# Designing a Binder for Holliday Junction Resolvase

The target is Holliday junction resolvase from Thermoplasmata.

Target sequence: MGKIFERELKGILNANEDVLARVTKTCDAMERMGYLRIREKPFMVVRGAGSLGVDLVAISAGLSLPIEVKSSTSDVLRFSRNEKLAIQAQEMIDDCRRVGLMPIYAFRYKRQRGDAWRIFTLDVGPLNGRLKPVYQRLPKIMPSKEGNLIMRWNDGMPLSRFIDYVVALQS

Starting binder, the first reference: GESRRERRRRRERRDLRENIRLAEREIFKLRTEPDPNFTPAQKRYLIKLYRNIVVGNKRFLRKV

Backbone model:
């Protein structure tokens, strides 16, 4: 499984300096500035380590973000290619809609230089509280015309931008 | 010196212990501290999520 990228995302979100240096090495100035804003408001990150549920939980004051991590050499992930992916996504939609939490799908495109992470959510709205503005801006993983979820890397919010919004939210 | 495999195992064991500690701390906080940012339903869901994380990490820790 893609444990390397779970650790990478954890290191970014918890402002690990070695991880930040490595991932920003190929970033342009704006991407780098966005990533480095995490230093102002780092998350505490718990890894699922293969447990059922989610890959990571990012924790800050009044925020708990369940995160699924996907990595691929392709810039498109079709949930229909693996029935388990579709079932897991639907369960996450149902759970988060029921309790009003915002799930995160973080997509790492393996061939991408610079900011290789893209951030999505699922259609679990409406949401109330502090996360509403972020939820409204986050791209939702959308179904195809056949009704199956598709995650296209280029449609996602760059992680550098997501960090900027989340840090501003907590200021 | 320590081999590459031994370093990876030691790091993974350390990571698993840290995940358990953090998850148990979050469960304790959700159970004992008032928090206006979370509804009771959200707290119940998060506690269940962290309990699953604790169980899973403990299982892998015994294997590593």
């Amino acid at each position: 499984m893609g444990k390397i990228f779970e650790r990478e995302l954890k290191g970014i979100l918890n402002a690990n300096e070695d991880v930040l240096a490595r991932v920003t090495k190929t970033c342009d100035a704006m991407e780098r500035m966005g990533y480095l804003r995490i230093r102002e408001k780092p998350f505490m990150v718990v890894r699922g380590a293969g447990s059922l549920g989610v890959d990571l939980v990012a924790i800050s004051a009044g925020l708990s973000l369940p995160i699924e991590v996907k990595s691929s050499t392709s810039d498109v992930l079709r949930f229909s290619r693996n029935e388990k992916l579709a079932i897991q996504a639907q369960e996450m939609i149902d759970d988060c809609r029921r309790v009003g939490l915002m799930p995160i799908y973080a997509f790492r495109y393996k061939r991408q230089r610079g900011d290789a992470w893209r951030i999505f959510t699922l259609d679990v709205g409406p949401l109330n509280g502090r996360l509403k503005p972020v939820y409204q801006r986050l791209p939702k993983i959308m179904p195809s015309k056949e009704g199956n979820l598709i995650m296209r890397w280029n449609d996602g919010m760059p992680l550098s931008r997501f960090i900027d919004y989340v840090v501003a939210l907590q200021s | 010196g320590e081999s590459r495999r031994e370093r990876r195992r030691r790091r993974e064991r350390r990571d698993l212990r840290e995940n358990i500690r953090l998850a148990e701390r979050e469960i304790f906080k959700l159970r004992t501290e008032p928090d206006p940012n979370f509804t009771p339903a959200q707290k119940r869901y998060l506690i269940k999520l962290y309990r699953n994380i604790v169980v899973g990490n403990k299982r892998f820790l015994r294997k590593v």

Every structure and every binding outcome described here is inferred by computation; none has been observed in an experiment.

## Helix 1 beside target Met44 and Val46

Problem: What happens to binding of the target when the binder carries proline in place of Leu22 and arginine in place of Glu26?

Solution: Binding probably deteriorates, and by a wide margin. In the reference, Leu22 lies against target Met44 and Val46, and Glu26 against target Met44 and Ile59. Pro22 keeps only Met44, and Arg26 keeps only Ile59. New hydrogen bonds from binder Asn19 to target Lys10 and from binder Tyr50 to target Ser64 do not make up for this. Proline tends to disrupt a helix, which may be part of the cause. The reference stays as it was.

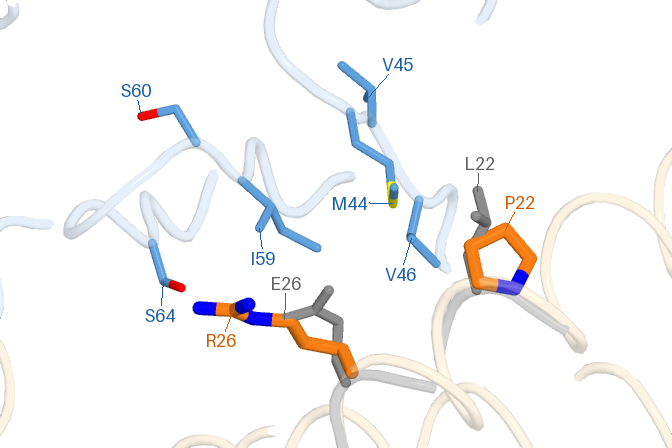
Proline in place of Leu22 and arginine in place of Glu26, with the old side chains in gray, the new ones in orange and target residues, including Met44, Val46 and Ile59, in blue. Throughout, dashed lines are the polar contacts of just the one model drawn; the text follows the consensus of the predictions, so the two can differ.

Problem: Could you kindly advise me whether aspartate in place of Arg11, lysine in place of Arg25, aspartate in place of Glu26 and phenylalanine in place of Leu46 weaken or strengthen the grip of this binder on the target?

Solution: They are predicted to weaken it severely. The model finds no dependable placement for this design, so its new contacts cannot be read. In the reference, Arg11 sits close to target Arg7, a like charge, Arg25 makes little contact, and Leu46 fills a spot by target Ser64 and Leu101. The bulkier phenylalanine may crowd that spot, though four changes arrive together and none can be singled out. The reference is unchanged.

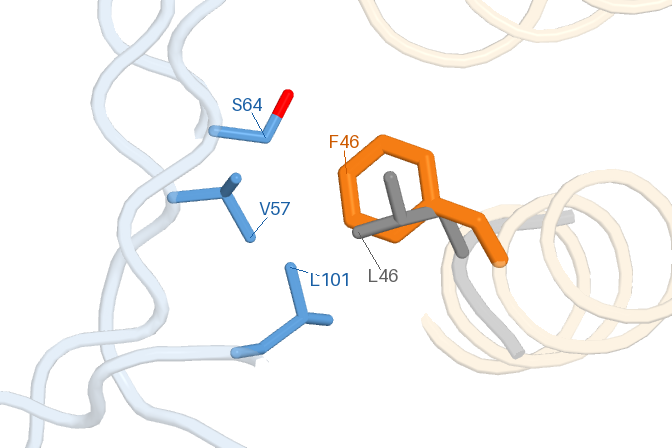
Phenylalanine in place of Leu46, laid onto the earlier design's pose, near target Val57, Ser64 and Leu101.

Problem: Does the variant with leucine in place of Glu12, glutamine in place of Arg25, glutamine in place of Asn37 and histidine in place of Phe60 lose affinity for the target?

Solution: Yes, some affinity is probably lost. Gln37 still rests on target Gly62, as Asn37 does. At the end of helix 2, Phe60 packs against target Ala49 and Gly50, while His60 instead hydrogen-bonds to the backbone of Ala49. Leu12 and Gln25 make no lasting contact, but the residues they replace hardly make any either. Less nonpolar packing at position 60 is a possible reason. The reference is kept.

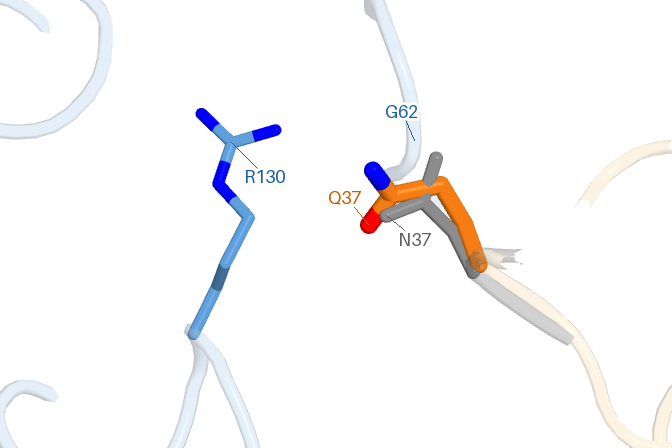
Glutamine in place of Asn37, beside target Gly62 and Arg130.

## Helix 2 along target Val99 and Leu101

Problem: Does the variant with threonine in place of Gln42 and serine in place of Leu46 still hold onto the target as well as before?

Solution: No, it is expected to hold on much less well, and the model gives it no reliable pose. In the reference, the Gln42 side chain hydrogen-bonds to the backbone of target Val99 and Gly100 and packs on Val99 and Leu101. Leu46 packs on target Ser64 and Leu101. Both replacements are shorter, so they probably reach less of this surface. Neither is carried forward.

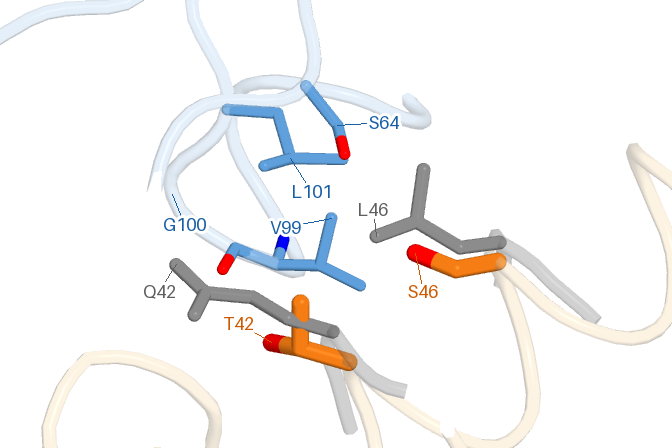
Threonine in place of Gln42 and serine in place of Leu46, laid onto the earlier design's pose, near target Ser64, Val99, Gly100 and Leu101.

Problem: What happens to binding of the target when the binder carries valine in place of Asp15, valine in place of Ala41, serine in place of Gln42 and phenylalanine in place of Leu49?

Solution: Binding probably deteriorates sharply, again without a trustworthy pose. The reference has a salt bridge from Asp15 to target Arg7, the Gln42 hydrogen bonds, and Leu49 packed on target Val54 and Val57. Uncharged valine cannot form that salt bridge, a likely contributor, but the four changes are not separated. The reference stands.

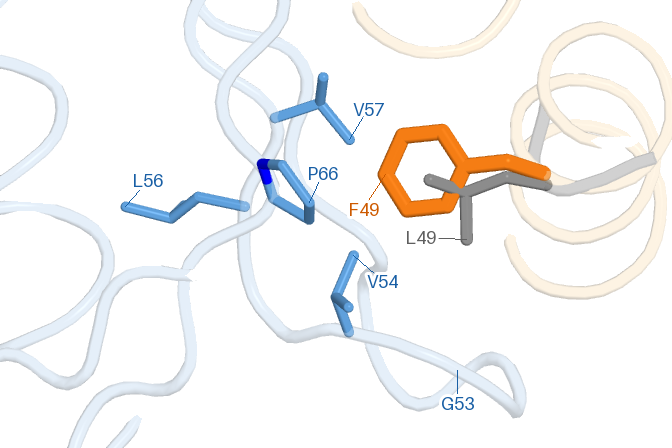
Phenylalanine in place of Leu49, laid onto the earlier design's pose, with target Val54, Val57 and Pro66 among the residues drawn.

## Helix 1 between target Arg7 and Ile59

Problem: Could you kindly advise me whether phenylalanine in place of Arg11 together with isoleucine in place of Glu26 weakens or strengthens the grip of this binder on the target?

Solution: The pair is predicted to strengthen it. Arg11 faces the like charge of target Arg7; Phe11 packs against that residue instead. Ile26 touches the same target residues as Glu26, Met44 and Ile59, but as a nonpolar side chain it probably suits them better. Binder Ala23 and Tyr50 also pick up target Val46. The two changes are not tested apart. Both are carried forward into the new reference.

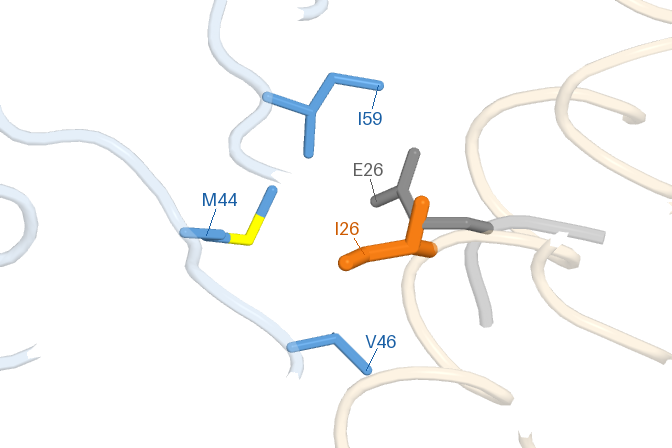
Isoleucine in place of Glu26, facing target Met44, Val46 and Ile59.

## The loop by target Gly62

Problem: Does the variant with histidine in place of Asp35, Phe38 and Gln42, and isoleucine in place of Leu49, lose affinity for the target?

Solution: Yes, a large loss of affinity is predicted, and the model cannot place the binder with confidence. In the reference, Asp35 hydrogen-bonds to the backbone of target Gly62, and Phe38 packs on target Ile59, Gly62, Leu63 and Ser64. Gln42 and Leu49 hold their usual places on helix 2. Histidine differs from glutamine in shape and may not reproduce its hydrogen bonds, but no single change can be blamed. The reference remains.

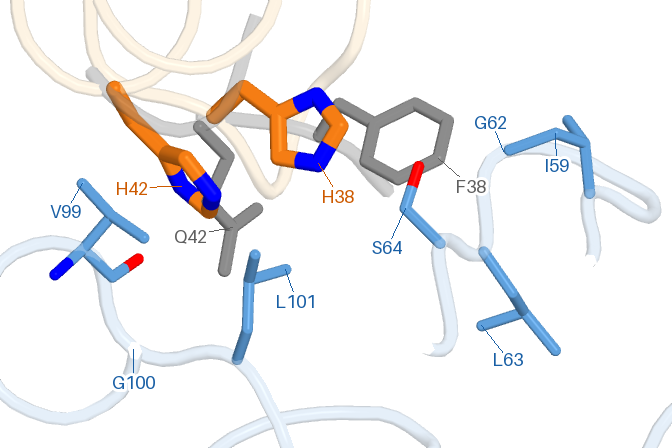
Histidine in place of Phe38 and Gln42, near target Ile59, Gly62, Leu63, Val99 and Leu101.

Problem: Does the variant with proline in place of Asp35, tyrosine in place of Phe38, and phenylalanine in place of both Leu46 and Leu49 still hold onto the target as well as before?

Solution: No, it is expected to hold on far less well, and no clear pose emerges. Leu46 meets target Ser64 and Leu101 in the reference, and Leu49 meets target Val54 and Val57. Two larger phenylalanines may be too bulky there. Pro35 also lacks a side chain able to replace the hydrogen bond of Asp35, so the cause stays open. The reference does not change.

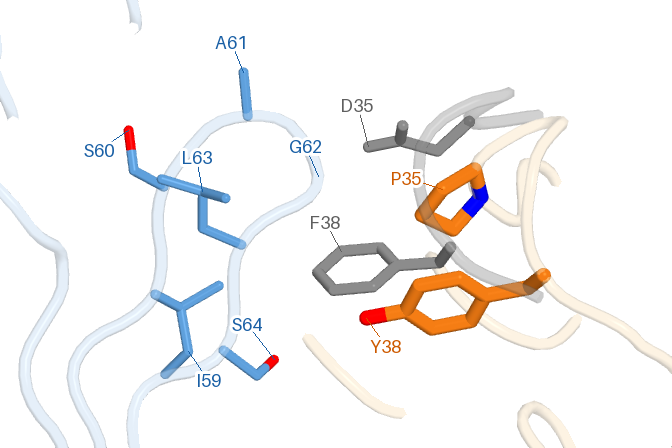
Tyrosine in place of Phe38 and proline in place of Asp35, near target Ile59, Gly62, Leu63 and Ser64.

## Both helices over target Val46 and Val57

Problem: What happens to binding of the target when the binder carries glutamate in place of Asp15, phenylalanine in place of Leu30, leucine in place of Tyr50 and leucine in place of Ile53?

Solution: Binding probably improves. Glu15 keeps the salt bridges to target Arg7 and Arg47 and also packs on Arg7. Phe30 rests on target Ile59, which Leu30 hardly reaches. Leu50 keeps target Val46 and Val57, and Leu53 adds Val57 to Val46 and Gly48. The hydrogen bond from binder Asn57 to the backbone of target Gly48 is lost. Added nonpolar contact may explain the gain, with credit shared among the four. All four enter the new reference.

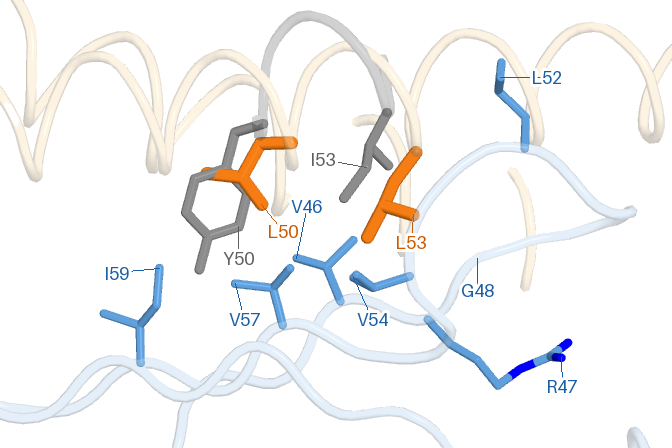
Leucine in place of Ile53 and Tyr50, around target Val46, Gly48, Val57 and Ile59.

Problem: Could you kindly advise me whether aspartate in place of Glu15, tryptophan in place of Asn19, tyrosine in place of Asn37 and serine in place of Leu53 weaken or strengthen the grip of this binder on the target?

Solution: They are predicted to weaken it greatly. Trp19 packs on target Lys10 and Arg47 but loses Asn19's hydrogen bonds to Lys10 and to the backbone of Arg47. Ser53 gains a hydrogen bond to that backbone while giving up target Val46 and Val57, a poor trade, one may infer, for a polar side chain among valines. Tyr37 gains target Ala61 and Arg130, and Asp15 keeps its salt bridge with Arg7 only. None of this is adopted.

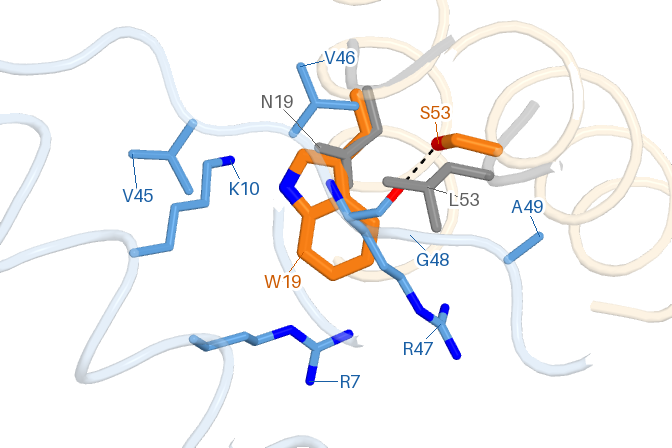
Tryptophan in place of Asn19 and serine in place of Leu53, near target Lys10, Val46, Arg47 and Gly48.

Problem: Does the variant with lysine in place of Phe11, aspartate in place of Glu15, aspartate in place of Leu50 and methionine in place of Leu53 lose affinity for the target?

Solution: Yes, much affinity is probably lost. Leu50 packs on target Val46 and Val57, whereas Asp50 only grazes Val46 and Ile59; a charged group is likely unwelcome in that nonpolar setting. Lys11 makes no steady contact. Asp15 keeps both salt bridges, and Met53 even gains target Val54 and Leu56, so those two look less suspect. The reference holds.

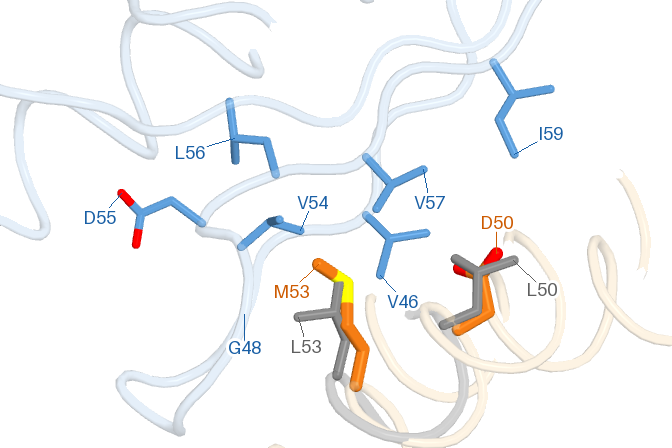
Methionine in place of Leu53 and aspartate in place of Leu50, near target Val46, Val54, Leu56 and Val57.

## The loop near target Ala61 and Arg130

Problem: Does the variant with alanine in place of Leu16, glutamine in place of Arg17, tyrosine in place of Asn37 and leucine in place of Phe38 still hold onto the target as well as before?

Solution: Yes, and even better, by prediction. Tyr37 packs on target Ala61, Gly62 and Arg130, where Asn37 reaches only Gly62; its larger aromatic side chain may account for some of the gain. Leu38 gives up Phe38's contacts with target Gly62, Leu63 and Ser64, apparently at no net cost. Positions 16 and 17 have little or no contact before or after. All four changes join the new reference.

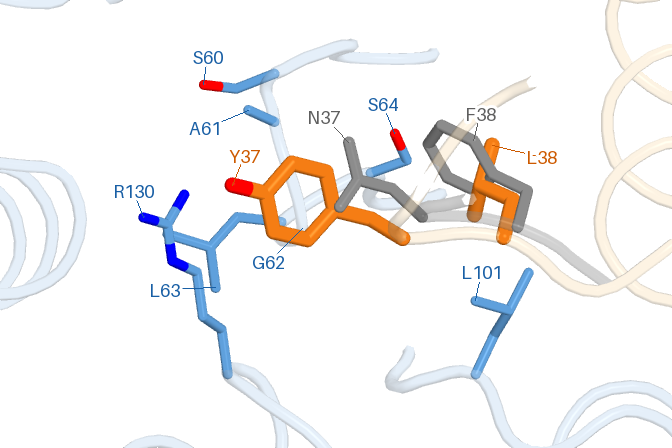
Tyrosine in place of Asn37 and leucine in place of Phe38, near target Ala61, Gly62, Leu63 and Arg130.

Problem: What happens to binding of the target when the binder carries leucine in place of Glu15, proline in place of Tyr37, tyrosine in place of Ala41 and histidine in place of Leu50?

Solution: Binding probably deteriorates badly, with no credible pose to examine. At stake are Glu15's salt bridges with target Arg7 and Arg47, Tyr37's packing on Ala61, Gly62 and Arg130, and Leu50's on Val46 and Val57. Leucine cannot pair with the arginines' charge, which may matter, but the changes are entangled. The reference is retained.

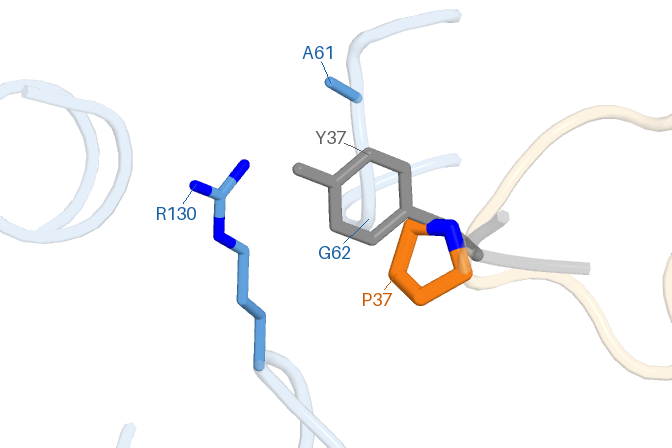
Proline in place of Tyr37, laid onto the earlier design's pose, near target Ala61, Gly62 and Arg130.

## Both helices, from target Arg7 to Leu101

Problem: Could you kindly advise me whether aspartate in place of Glu15 and methionine in place of Tyr45 weaken or strengthen the grip of this binder on the target?

Solution: Neither; the predicted grip is essentially unchanged. Asp15 keeps the salt bridges to target Arg7 and Arg47 but no longer packs on Arg7. Met45 retains Tyr45's contacts with target Asp95, Val99 and Leu101 and adds Cys96. Preserved charge and packing probably explain the even result. The reference stays in place.

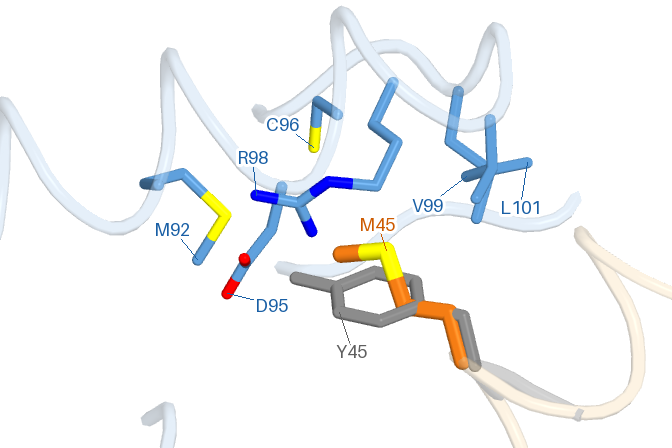
Methionine in place of Tyr45, among target Asp95, Cys96, Val99 and Leu101.

Problem: Does the variant with isoleucine in place of Phe30, Gln42 and Val55, and tryptophan in place of Gly56, lose affinity for the target?

Solution: Yes, a heavy loss is predicted. Ile42 still packs on target Val99 and Leu101, but its nonpolar side chain cannot make Gln42's hydrogen bonds to the backbone of Val99 and Gly100, a probable factor. Ile30 loses target Ile59, and Ile55 loses target Leu52. Trp56 does pack on target Ala49 and Leu52. The reference is untouched.

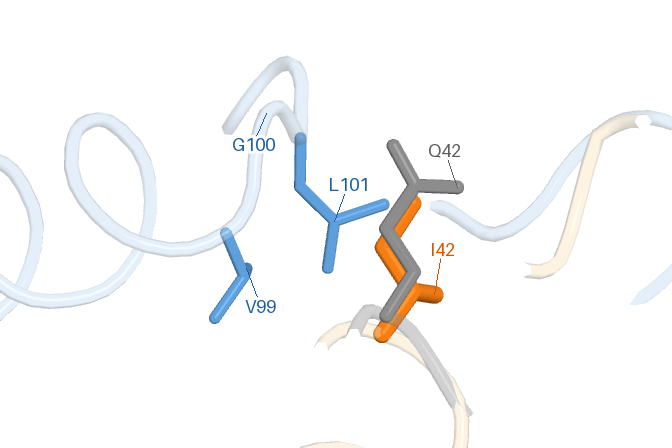
Isoleucine in place of Gln42, beside target Val99, Gly100 and Leu101.

Problem: Does the variant with glycine in place of Ala23 and valine in place of Ile26 still hold onto the target as well as before?

Solution: Yes, just as well, according to the model. Val26 keeps Ile26's packing on target Met44 and Ile59, likely because it is also nonpolar and only slightly smaller. Gly23 has just a faint touch on target Val46, where Ala23 packs. The reference carries on unaltered.

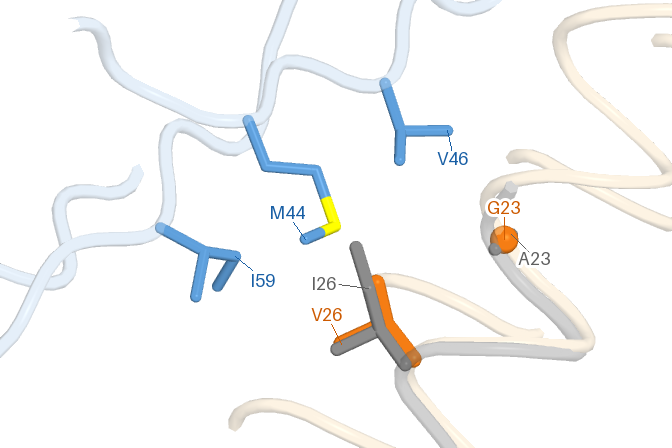
Valine in place of Ile26 and glycine in place of Ala23, near target Met44, Val46 and Ile59.

Problem: What happens to binding of the target when the binder carries alanine in place of Glu15, glycine in place of Leu50, isoleucine in place of Val55 and glutamine in place of Asn57?

Solution: Binding probably deteriorates strongly. Ala15 and Gly50 are too small to replace what they remove, it seems: the salt bridges to target Arg7 and Arg47, and the packing on target Val46 and Val57. Ile55 loses target Leu52. Gln57 packs on target Gly48 but gives up Asn57's hydrogen bond to the backbone of Arg47 and its contact with Ala49. The reference survives.

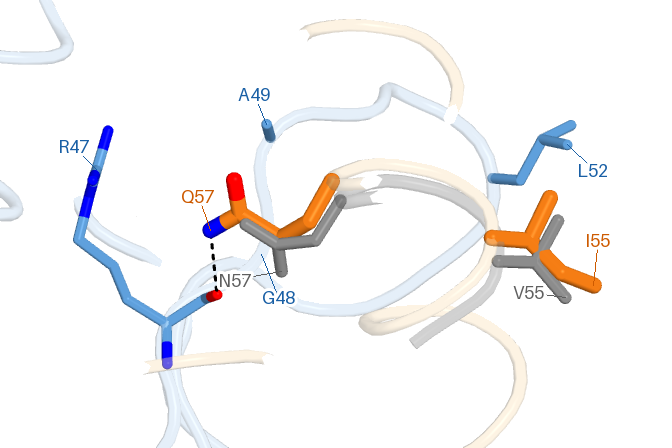
Glutamine in place of Asn57 and isoleucine in place of Val55, near target Arg47, Gly48, Ala49 and Leu52.

Problem: Could you kindly advise me whether glutamine in place of Glu15, threonine in place of Gln42, isoleucine in place of Asn52 and phenylalanine in place of Leu53 weaken or strengthen the grip of this binder on the target?

Solution: They are predicted to weaken it markedly. Gln15, having no charge, loses the salt bridges to target Arg7 and Arg47, a plausible cause. Thr42 keeps a hydrogen bond to the backbone of target Val99 but not Gly100. Ile52 loses target Leu52, and Phe53 exchanges target Val57 for Met44 while keeping Val46. None of the four is taken up.

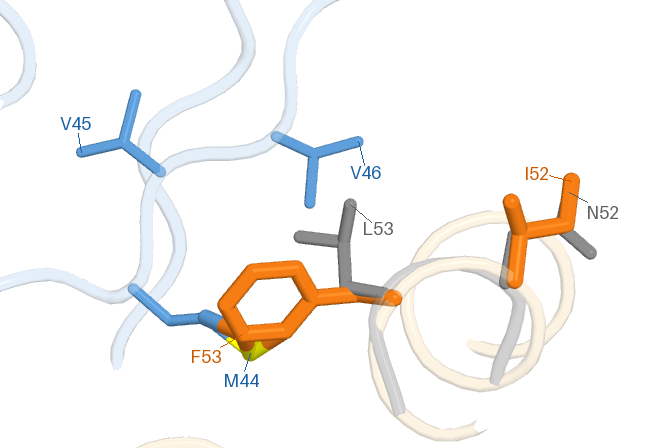
Phenylalanine in place of Leu53 and isoleucine in place of Asn52, with the old binder laid onto the new pose, near target Met44, Val45 and Val46.

The best design overall is therefore the one that brought in Tyr37, with Phe11, Glu15, Ala16, Gln17, Ile26, Phe30, Leu38, Leu50 and Leu53. It is predicted to bind far better than the starting binder.

Final binder: GESRRERRRRFERREAQENIRLAERIIFKFRTEPDPYLTPAQKRYLIKLLRNLVVGNKRFLRKV

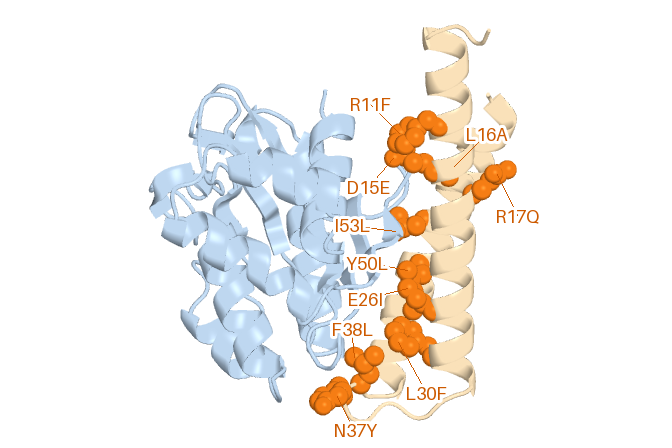
The whole final complex, with the target in pale blue, the binder in pale orange and the side chains that differ from the start as orange spheres.

## What this target wants from a binder

The predictions favor an acid at binder position 15, facing target Arg7 and Arg47. Glutamate and aspartate both serve, while every design with an uncharged residue there fares far worse, though always alongside other changes. Position 11, also near Arg7, seems better aromatic than positively charged.

Over target Met44, Val46, Val57 and Ile59, nonpolar side chains are favored: isoleucine or valine at 26, phenylalanine at 30, and leucine at 50 and 53. Polar, charged or very small replacements at 50 and 53 appear only in designs that do much worse.

Glutamine at 42 is worth keeping for its hydrogen bonds to the backbone of target Val99 and Gly100; serine, threonine, histidine and isoleucine all sit in much weaker designs. Leucine suits 46 and 49, where phenylalanine is best avoided. Position 45 accepts tyrosine or methionine.

In the loop, tyrosine at 37 is promising beside target Ala61, Gly62 and Arg130, although it also occurs in one failing combination. Proline at 22, 35 or 37 is a poor bet. Since most changes were tried in groups, these are leanings to test singly rather than settled rules.